Interviewer: The target is a thioredoxin family protein from Mycoplasma phocimorsus: MLLETTKSQLGNTLETGTKLLVFHAVWCPPCKMLKGELEQLDKLDLLPIFRVDIDVDKQFATDHGVQSIPTGFVYKDGQIVDKFQGFQTVDQLKSLVEKYL

The starting nanobody is: EVQLLESGGGLVQPGGSLRLSCAASGRSTSTYTMAWFRQAPGKERELVSEIKPSGRTSYADSVKGRFTISRDNSKNTLYLQMNSLKPEDTAVYYCNARLLLGGFVPFYWGQGTLVTVSS

In silico complex, binder last:
Amino acid sequence: MLLETTKSQLGNTLETGTKLLVFHAVWCPPCKMLKGELEQLDKLDLLPIFRVDIDVDKQFATDHGVQSIPTGFVYKDGQIVDKFQGFQTVDQLKSLVEKYL
Amino acid sequence: EVQLLESGGGLVQPGGSLRLSCAASGRSTSTYTMAWFRQAPGKERELVSEIKPSGRTSYADSVKGRFTISRDNSKNTLYLQMNSLKPEDTAVYYCNARLLLGGFVPFYWGQGTLVTVSS
């Protein structure tokens, strides 16, 4: 599942299991490229993937200390266990998340 | 690190004018894309205007012909001239700086300046 969302729409979703949370914006060319790679990762059906637009939910990005985009966080049972900054290929994303599945 | 400080907001009558300023510090922003965003109460933040390092500008349809973005690199300062203001222009206006570095975009925000257009 690849879903565009906000903190309030997520509720307690990040508190259980393994999730990938990615911050982006519409004015960010590498974020658009990363969306294509996230679509490929989603086809592997490994984990839920959530995208948050920093112009829609600025506070959620600020609370994660996001100062450049794209930036992603791997959540495991409510804790941030890993992150990436900048464009990633589907293979890099797969390798990152598999460590925590 | 880039720090951005907006000023020039205030209360103005419909049809009036304001000029917003955004002073940048920490480093030169001459190679950055600079922008003004605004957020009205209960609404999503929206891009108002931007100016690229080349000097190319763009505007939201709602402000075209009324607002003019400019920059003065010698003062490291971004401006927004707002004319023919309408109540719908009431918002907090935010300065934004962005630098494309290939695979990622560092960005910086100011704290915002309030513009109220009210009769």

Designer: All structures and binding outcomes here are computed, and none is measured.

Interviewer: Numbering each chain sequentially, the first step is L to F at position 100, in the binder's CDR3 loop. The leucine touches target P30. What happens?

Designer: The design ranks better and becomes the current lead. F100 rests against target P29 instead, and its flat ring may suit that proline surface.

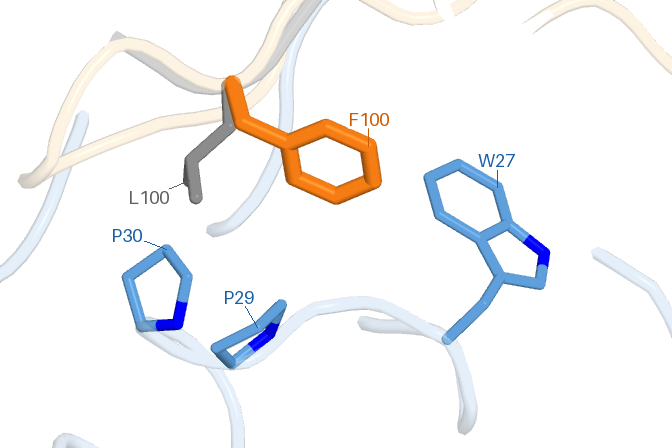
L to F at position 100, with the old side chain gray, the new one orange and target W27, P29 and P30 blue. In every panel, a dashed line is a polar contact in that particular model; only those that persist from model to model count as bonds in the text.

Interviewer: Next is G to I at position 103, also in CDR3, where glycine makes a backbone hydrogen bond with target F87.

Designer: Predicted binding is weaker, so glycine stays. Isoleucine keeps the bond and leans on F87, but binder F37 leaves target W27, and binder R45 loses its bonds to target I54 and D55. Those framework losses may outweigh the local gain.

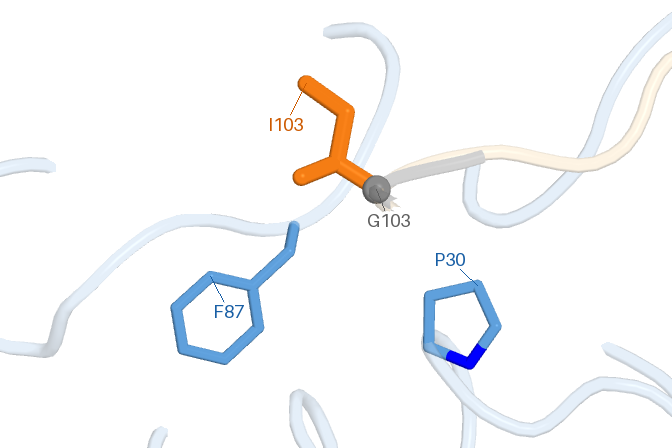
G to I at position 103, near target P30 and F87.

Interviewer: What about V to D at position 105 with F to L at position 107? These CDR3 residues bond to the backbones of target I69 and Q67, respectively. The valine touches target W27 and P30, the phenylalanine W27, I54 and V66 through I69.

Designer: The pair ranks far worse and is dropped. No reliable binding arrangement emerges. Burying a charge against nonpolar rings could be costly, though the mutations aren't separated here.

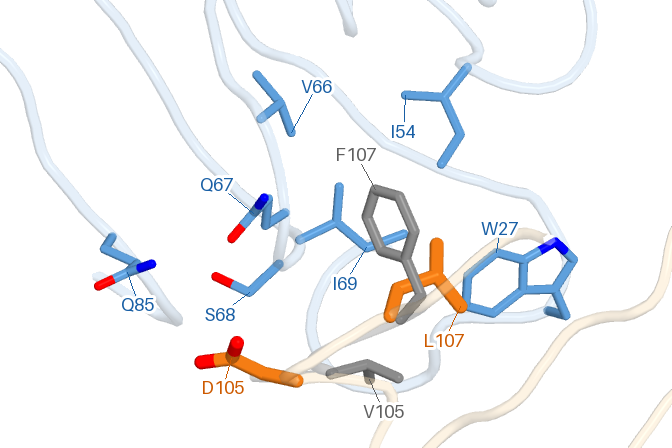
V to D at position 105 and F to L at position 107, overlaid on the earlier pose near target W27 and I69.

Interviewer: And F to L at position 104 with F to N at position 107? Binder F104 touches target S68, while F107 covers the target patch around W27 and I69.

Designer: This is expected to hurt badly, so neither is kept. The binder can't be placed with confidence. Polar asparagine may be a poor match for that largely nonpolar patch.

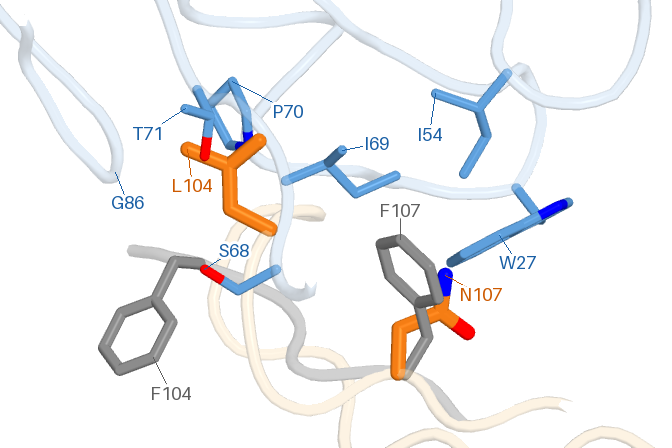
F to L at position 104 and F to N at position 107, overlaid on the earlier pose near target W27, S68 and I69.

Interviewer: Take P to Y at position 106 with F to Y at position 107. The proline meets target S68, beside the phenylalanine's patch.

Designer: It ranks far worse, and the current lead stands. Y106 touches target Q67 and S68, and Y107 adds hydrogen bonds to target V66 and Q67. However, binder E44 loses target V56, and R45 loses its bonds to target I54 and D55. The loop's gains may come at the framework's expense.

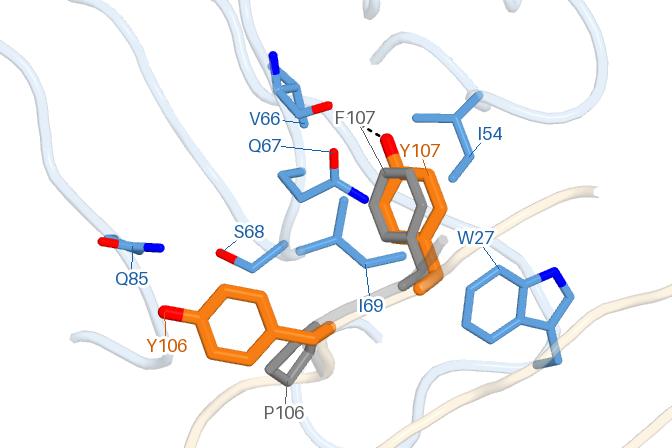
P to Y at position 106 and F to Y at position 107, near target V66, Q67 and S68.

Interviewer: How does V to L at position 105 fare, where valine lies against target W27 and P30?

Designer: It is predicted to bind much more weakly, so valine remains. Leucine keeps the backbone bond and touches target W27 and C28, but not P30, while binder F100 loses target P29. In this version of the loop, the extra bulk may displace a neighbour.

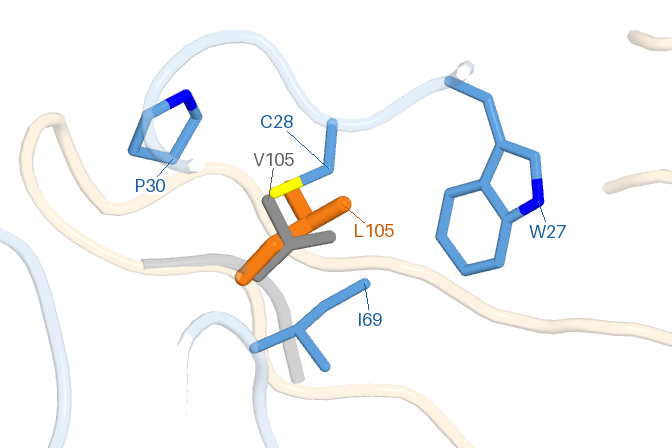
V to L at position 105, near target W27, C28, P30 and I69.

Interviewer: Next come V to K at position 105 and F to Y at position 107, both replacing residues that touch target W27.

Designer: They rank far worse and are set aside. The complex is too uncertain to read contacts from, but lysine's charge plausibly fits poorly on this nonpolar surface.

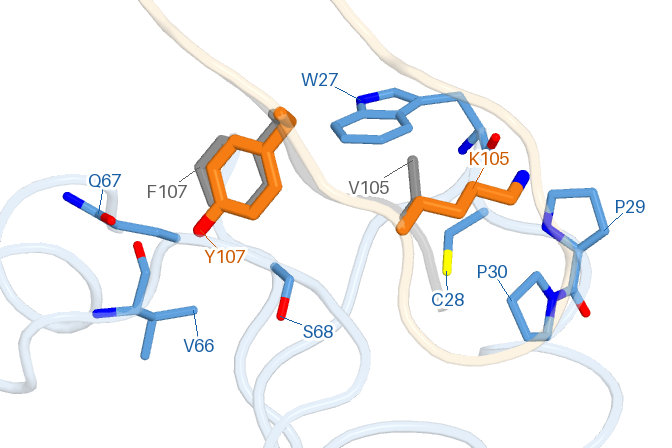
V to K at position 105 and F to Y at position 107, overlaid on the earlier pose near target W27, P30 and Q67.

Interviewer: What of F to G at position 104 with F to L at position 107? Both rings contact target S68, and the second also reaches W27 and I69.

Designer: Predicted binding falls sharply, and both rings stay. There is no dependable pose to inspect. Glycine may leave the loop too flexible.

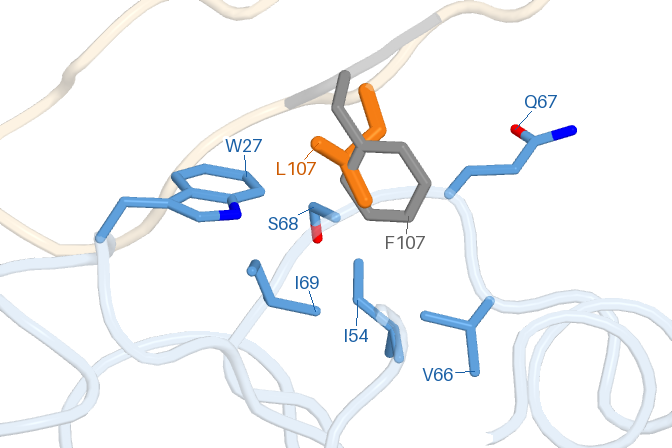
F to L at position 107, near target W27, S68 and I69.

Interviewer: Earlier in CDR3, arginine lies against target W27. What does R to I at position 98 do?

Designer: It ranks far worse and is discarded. With no trustworthy placement, contacts can't explain why. A side chain that branches close to the backbone might distort the loop's base.

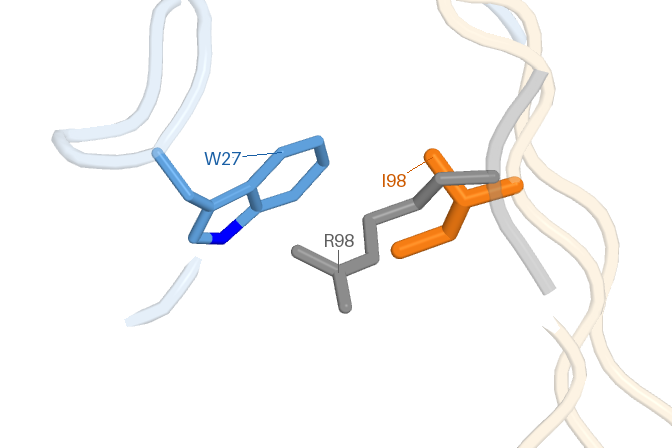
R to I at position 98, beside target W27.

Interviewer: And R to D at position 98 with F to M at position 104, whose present residues touch target W27 and S68, respectively?

Designer: Much weaker binding is predicted, so neither carries forward. The binder finds no convincing orientation, and either mutation could be responsible.

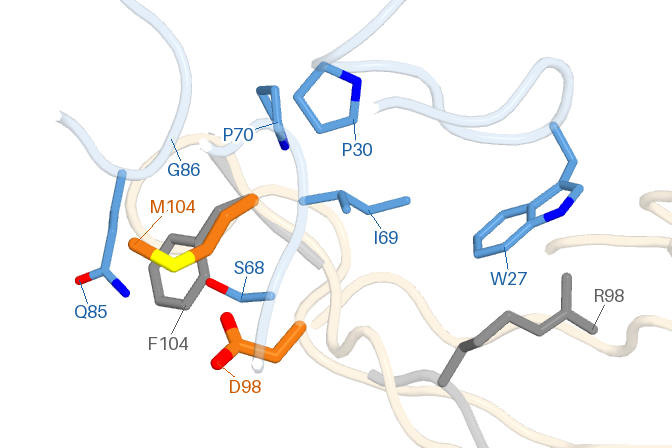
R to D at position 98 and F to M at position 104, near target W27 and S68.

Interviewer: Consider V to T at position 105 with P to H at position 106. Valine meets target W27 and P30, and proline meets target S68.

Designer: That ranks far below the current lead and is dropped. Its pose is unresolved. Threonine resembles valine in shape, so its hydroxyl may be unwelcome, although histidine could also be the cause.

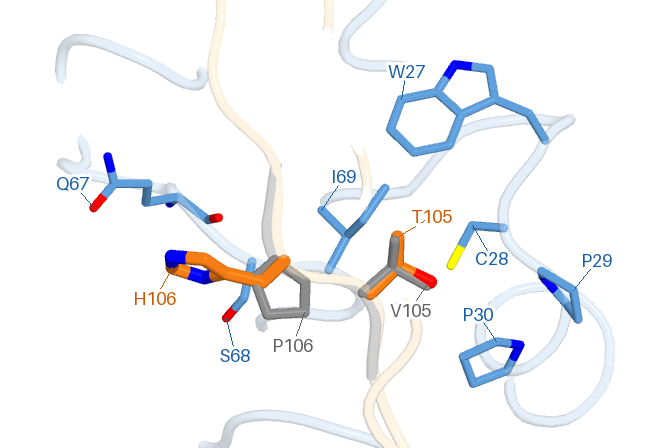
V to T at position 105 and P to H at position 106, near target W27, P30 and S68.

Interviewer: What about V to P at position 105, where valine's backbone bonds with target I69?

Designer: It is expected to hurt greatly and isn't kept. No clear pose emerges. Proline lacks a backbone amide hydrogen and restricts the chain's shape, either of which could disrupt that pairing.

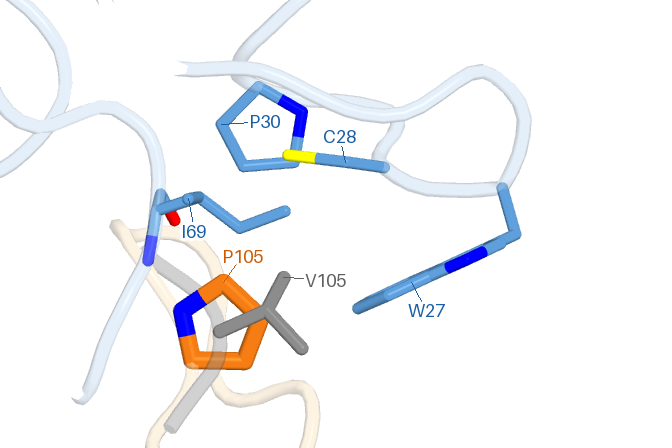
V to P at position 105, overlaid on the earlier pose near target W27 and I69.

Interviewer: This step combines R to N at position 98, against target W27, with P to L at position 106, against target S68.

Designer: The design is predicted to bind more tightly and becomes the current lead. N98 still touches target W27, and L106 meets target Q67. Binder Q39 gains a hydrogen bond to target K58, while F100 shifts from target P29 to P30. The loop may settle more comfortably, but neither mutation can take sole credit.

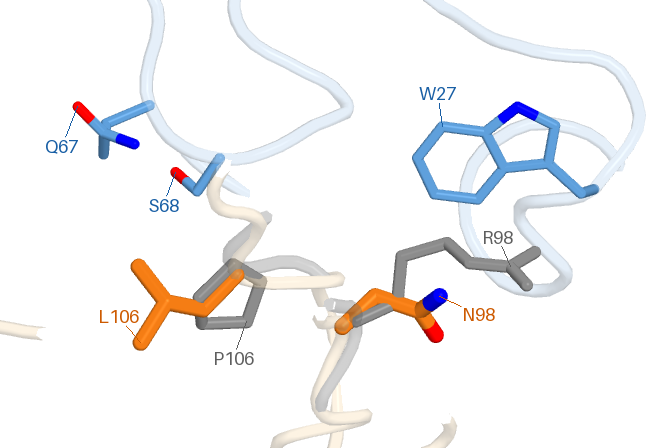
R to N at position 98 and P to L at position 106, near target W27, Q67 and S68.

Interviewer: Then N to R at position 98 with V to L at position 105? Asparagine touches target W27, and valine now touches target W27, C28 and P30.

Designer: The pair ranks worse, leaving the current lead in place. Both new residues touch target W27, but position 105 loses C28 and P30, and binder R45 loses its backbone bond with target D55. Two larger side chains may crowd this site.

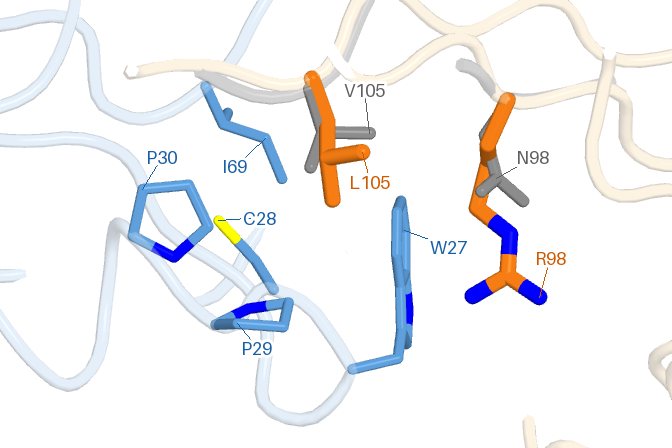
N to R at position 98 and V to L at position 105, near target W27, C28 and P30.

Interviewer: How about G to I at position 103 with V to L at position 105? The glycine and valine bond to the backbones of target F87 and I69.

Designer: Together they are expected to help, and both join the current lead. The backbone bonds persist, I103 lies on target G86 and F87, and L105 touches target W27 and C28. Binder F104 gains target Q85, and W109 gains target W27. Each mutation ranks worse alone in the earlier loop, so the benefit probably depends on their pairing, on N98 and L106, or on both.

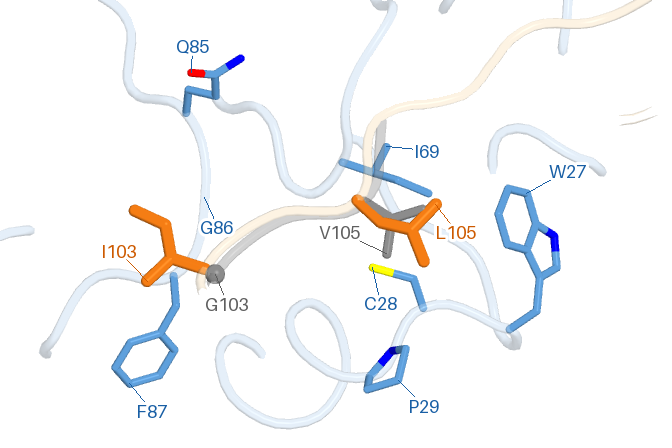
G to I at position 103 and V to L at position 105, near target W27, C28, G86 and F87.

Interviewer: At the base of CDR3, asparagine only grazes target W27. What follows from N to I at position 96?

Designer: Far weaker predicted binding, so asparagine stays. Isoleucine makes no consistent target contact. Binder W109 gains target I54 and K58, but Q39 and R45 lose hydrogen bonds to that region, and E44 leaves target V56. N96 may help position the framework.

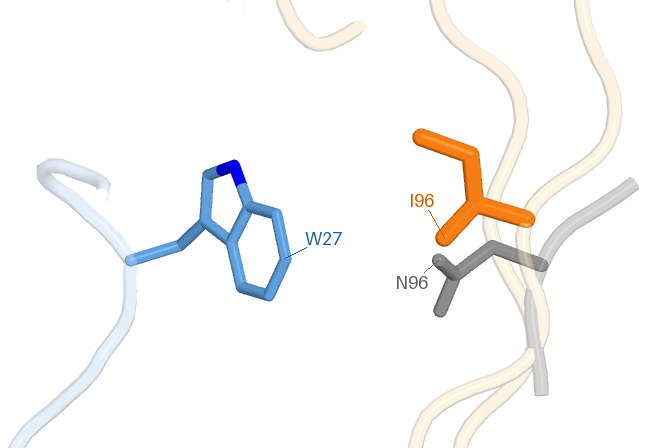
N to I at position 96, beside target W27.

Interviewer: And F to L at position 107 alone? The ring spans target W27, I54 and V66 through I69.

Designer: It ranks better and is kept. Leucine touches just target W27 and I69 and retains the backbone bond to Q67. Binder L105 gains target P30, while N98 and L106 lose their target contacts. The contacts don't clearly explain the gain, though a smaller residue may ease the loop's fit. The earlier losses involving L107 may therefore reflect its partner mutations or the older loop.

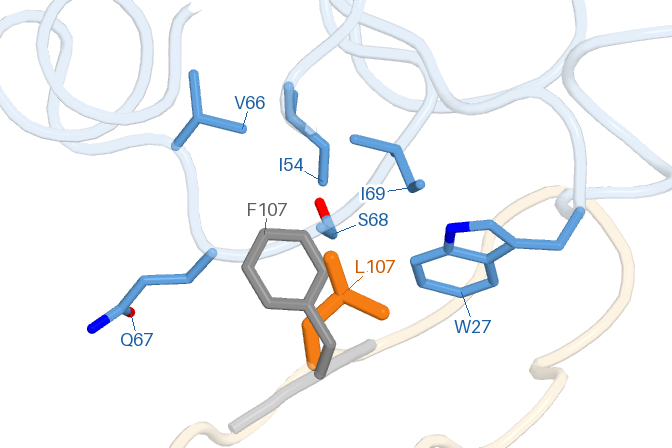
F to L at position 107, near target W27, Q67 and I69.

Interviewer: Which design is best overall?

Designer: That one, which ranks far better than the start and carries N98, F100, I103, L105, L106 and L107: EVQLLESGGGLVQPGGSLRLSCAASGRSTSTYTMAWFRQAPGKERELVSEIKPSGRTSYADSVKGRFTISRDNSKNTLYLQMNSLKPEDTAVYYCNANLFLGIFLLLYWGQGTLVTVSS

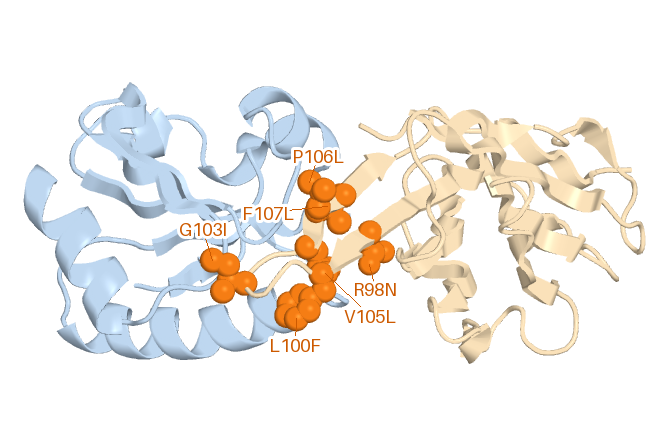
The whole final complex, with the target pale blue, the binder pale orange and side chains that differ from the start as orange spheres.

Interviewer: What does this target want from a binder?

Designer: The predictions favor a nonpolar CDR3 surface whose backbone, at positions 103, 105 and 107, bonds with target F87, I69 and Q67. Leucines at 105 and 107 cover target W27, F100 meets target P30, I103 lies on target G86 and F87, and F104 on target S68 and Q85. In the framework, aromatic F37 and W109 also contact target W27, R45 forms a salt bridge with target D55, and Q39 and Y94 hydrogen bond to target K58.

They also favor small, polar asparagine over isoleucine at binder positions 96 and 98. They argue against proline at 105, probably against charged or polar residues there too, and against loop contacts gained at the cost of the framework's polar bonds. The preferred size at 103 and 105 depends on the rest of the loop, so those positions are best judged in combination.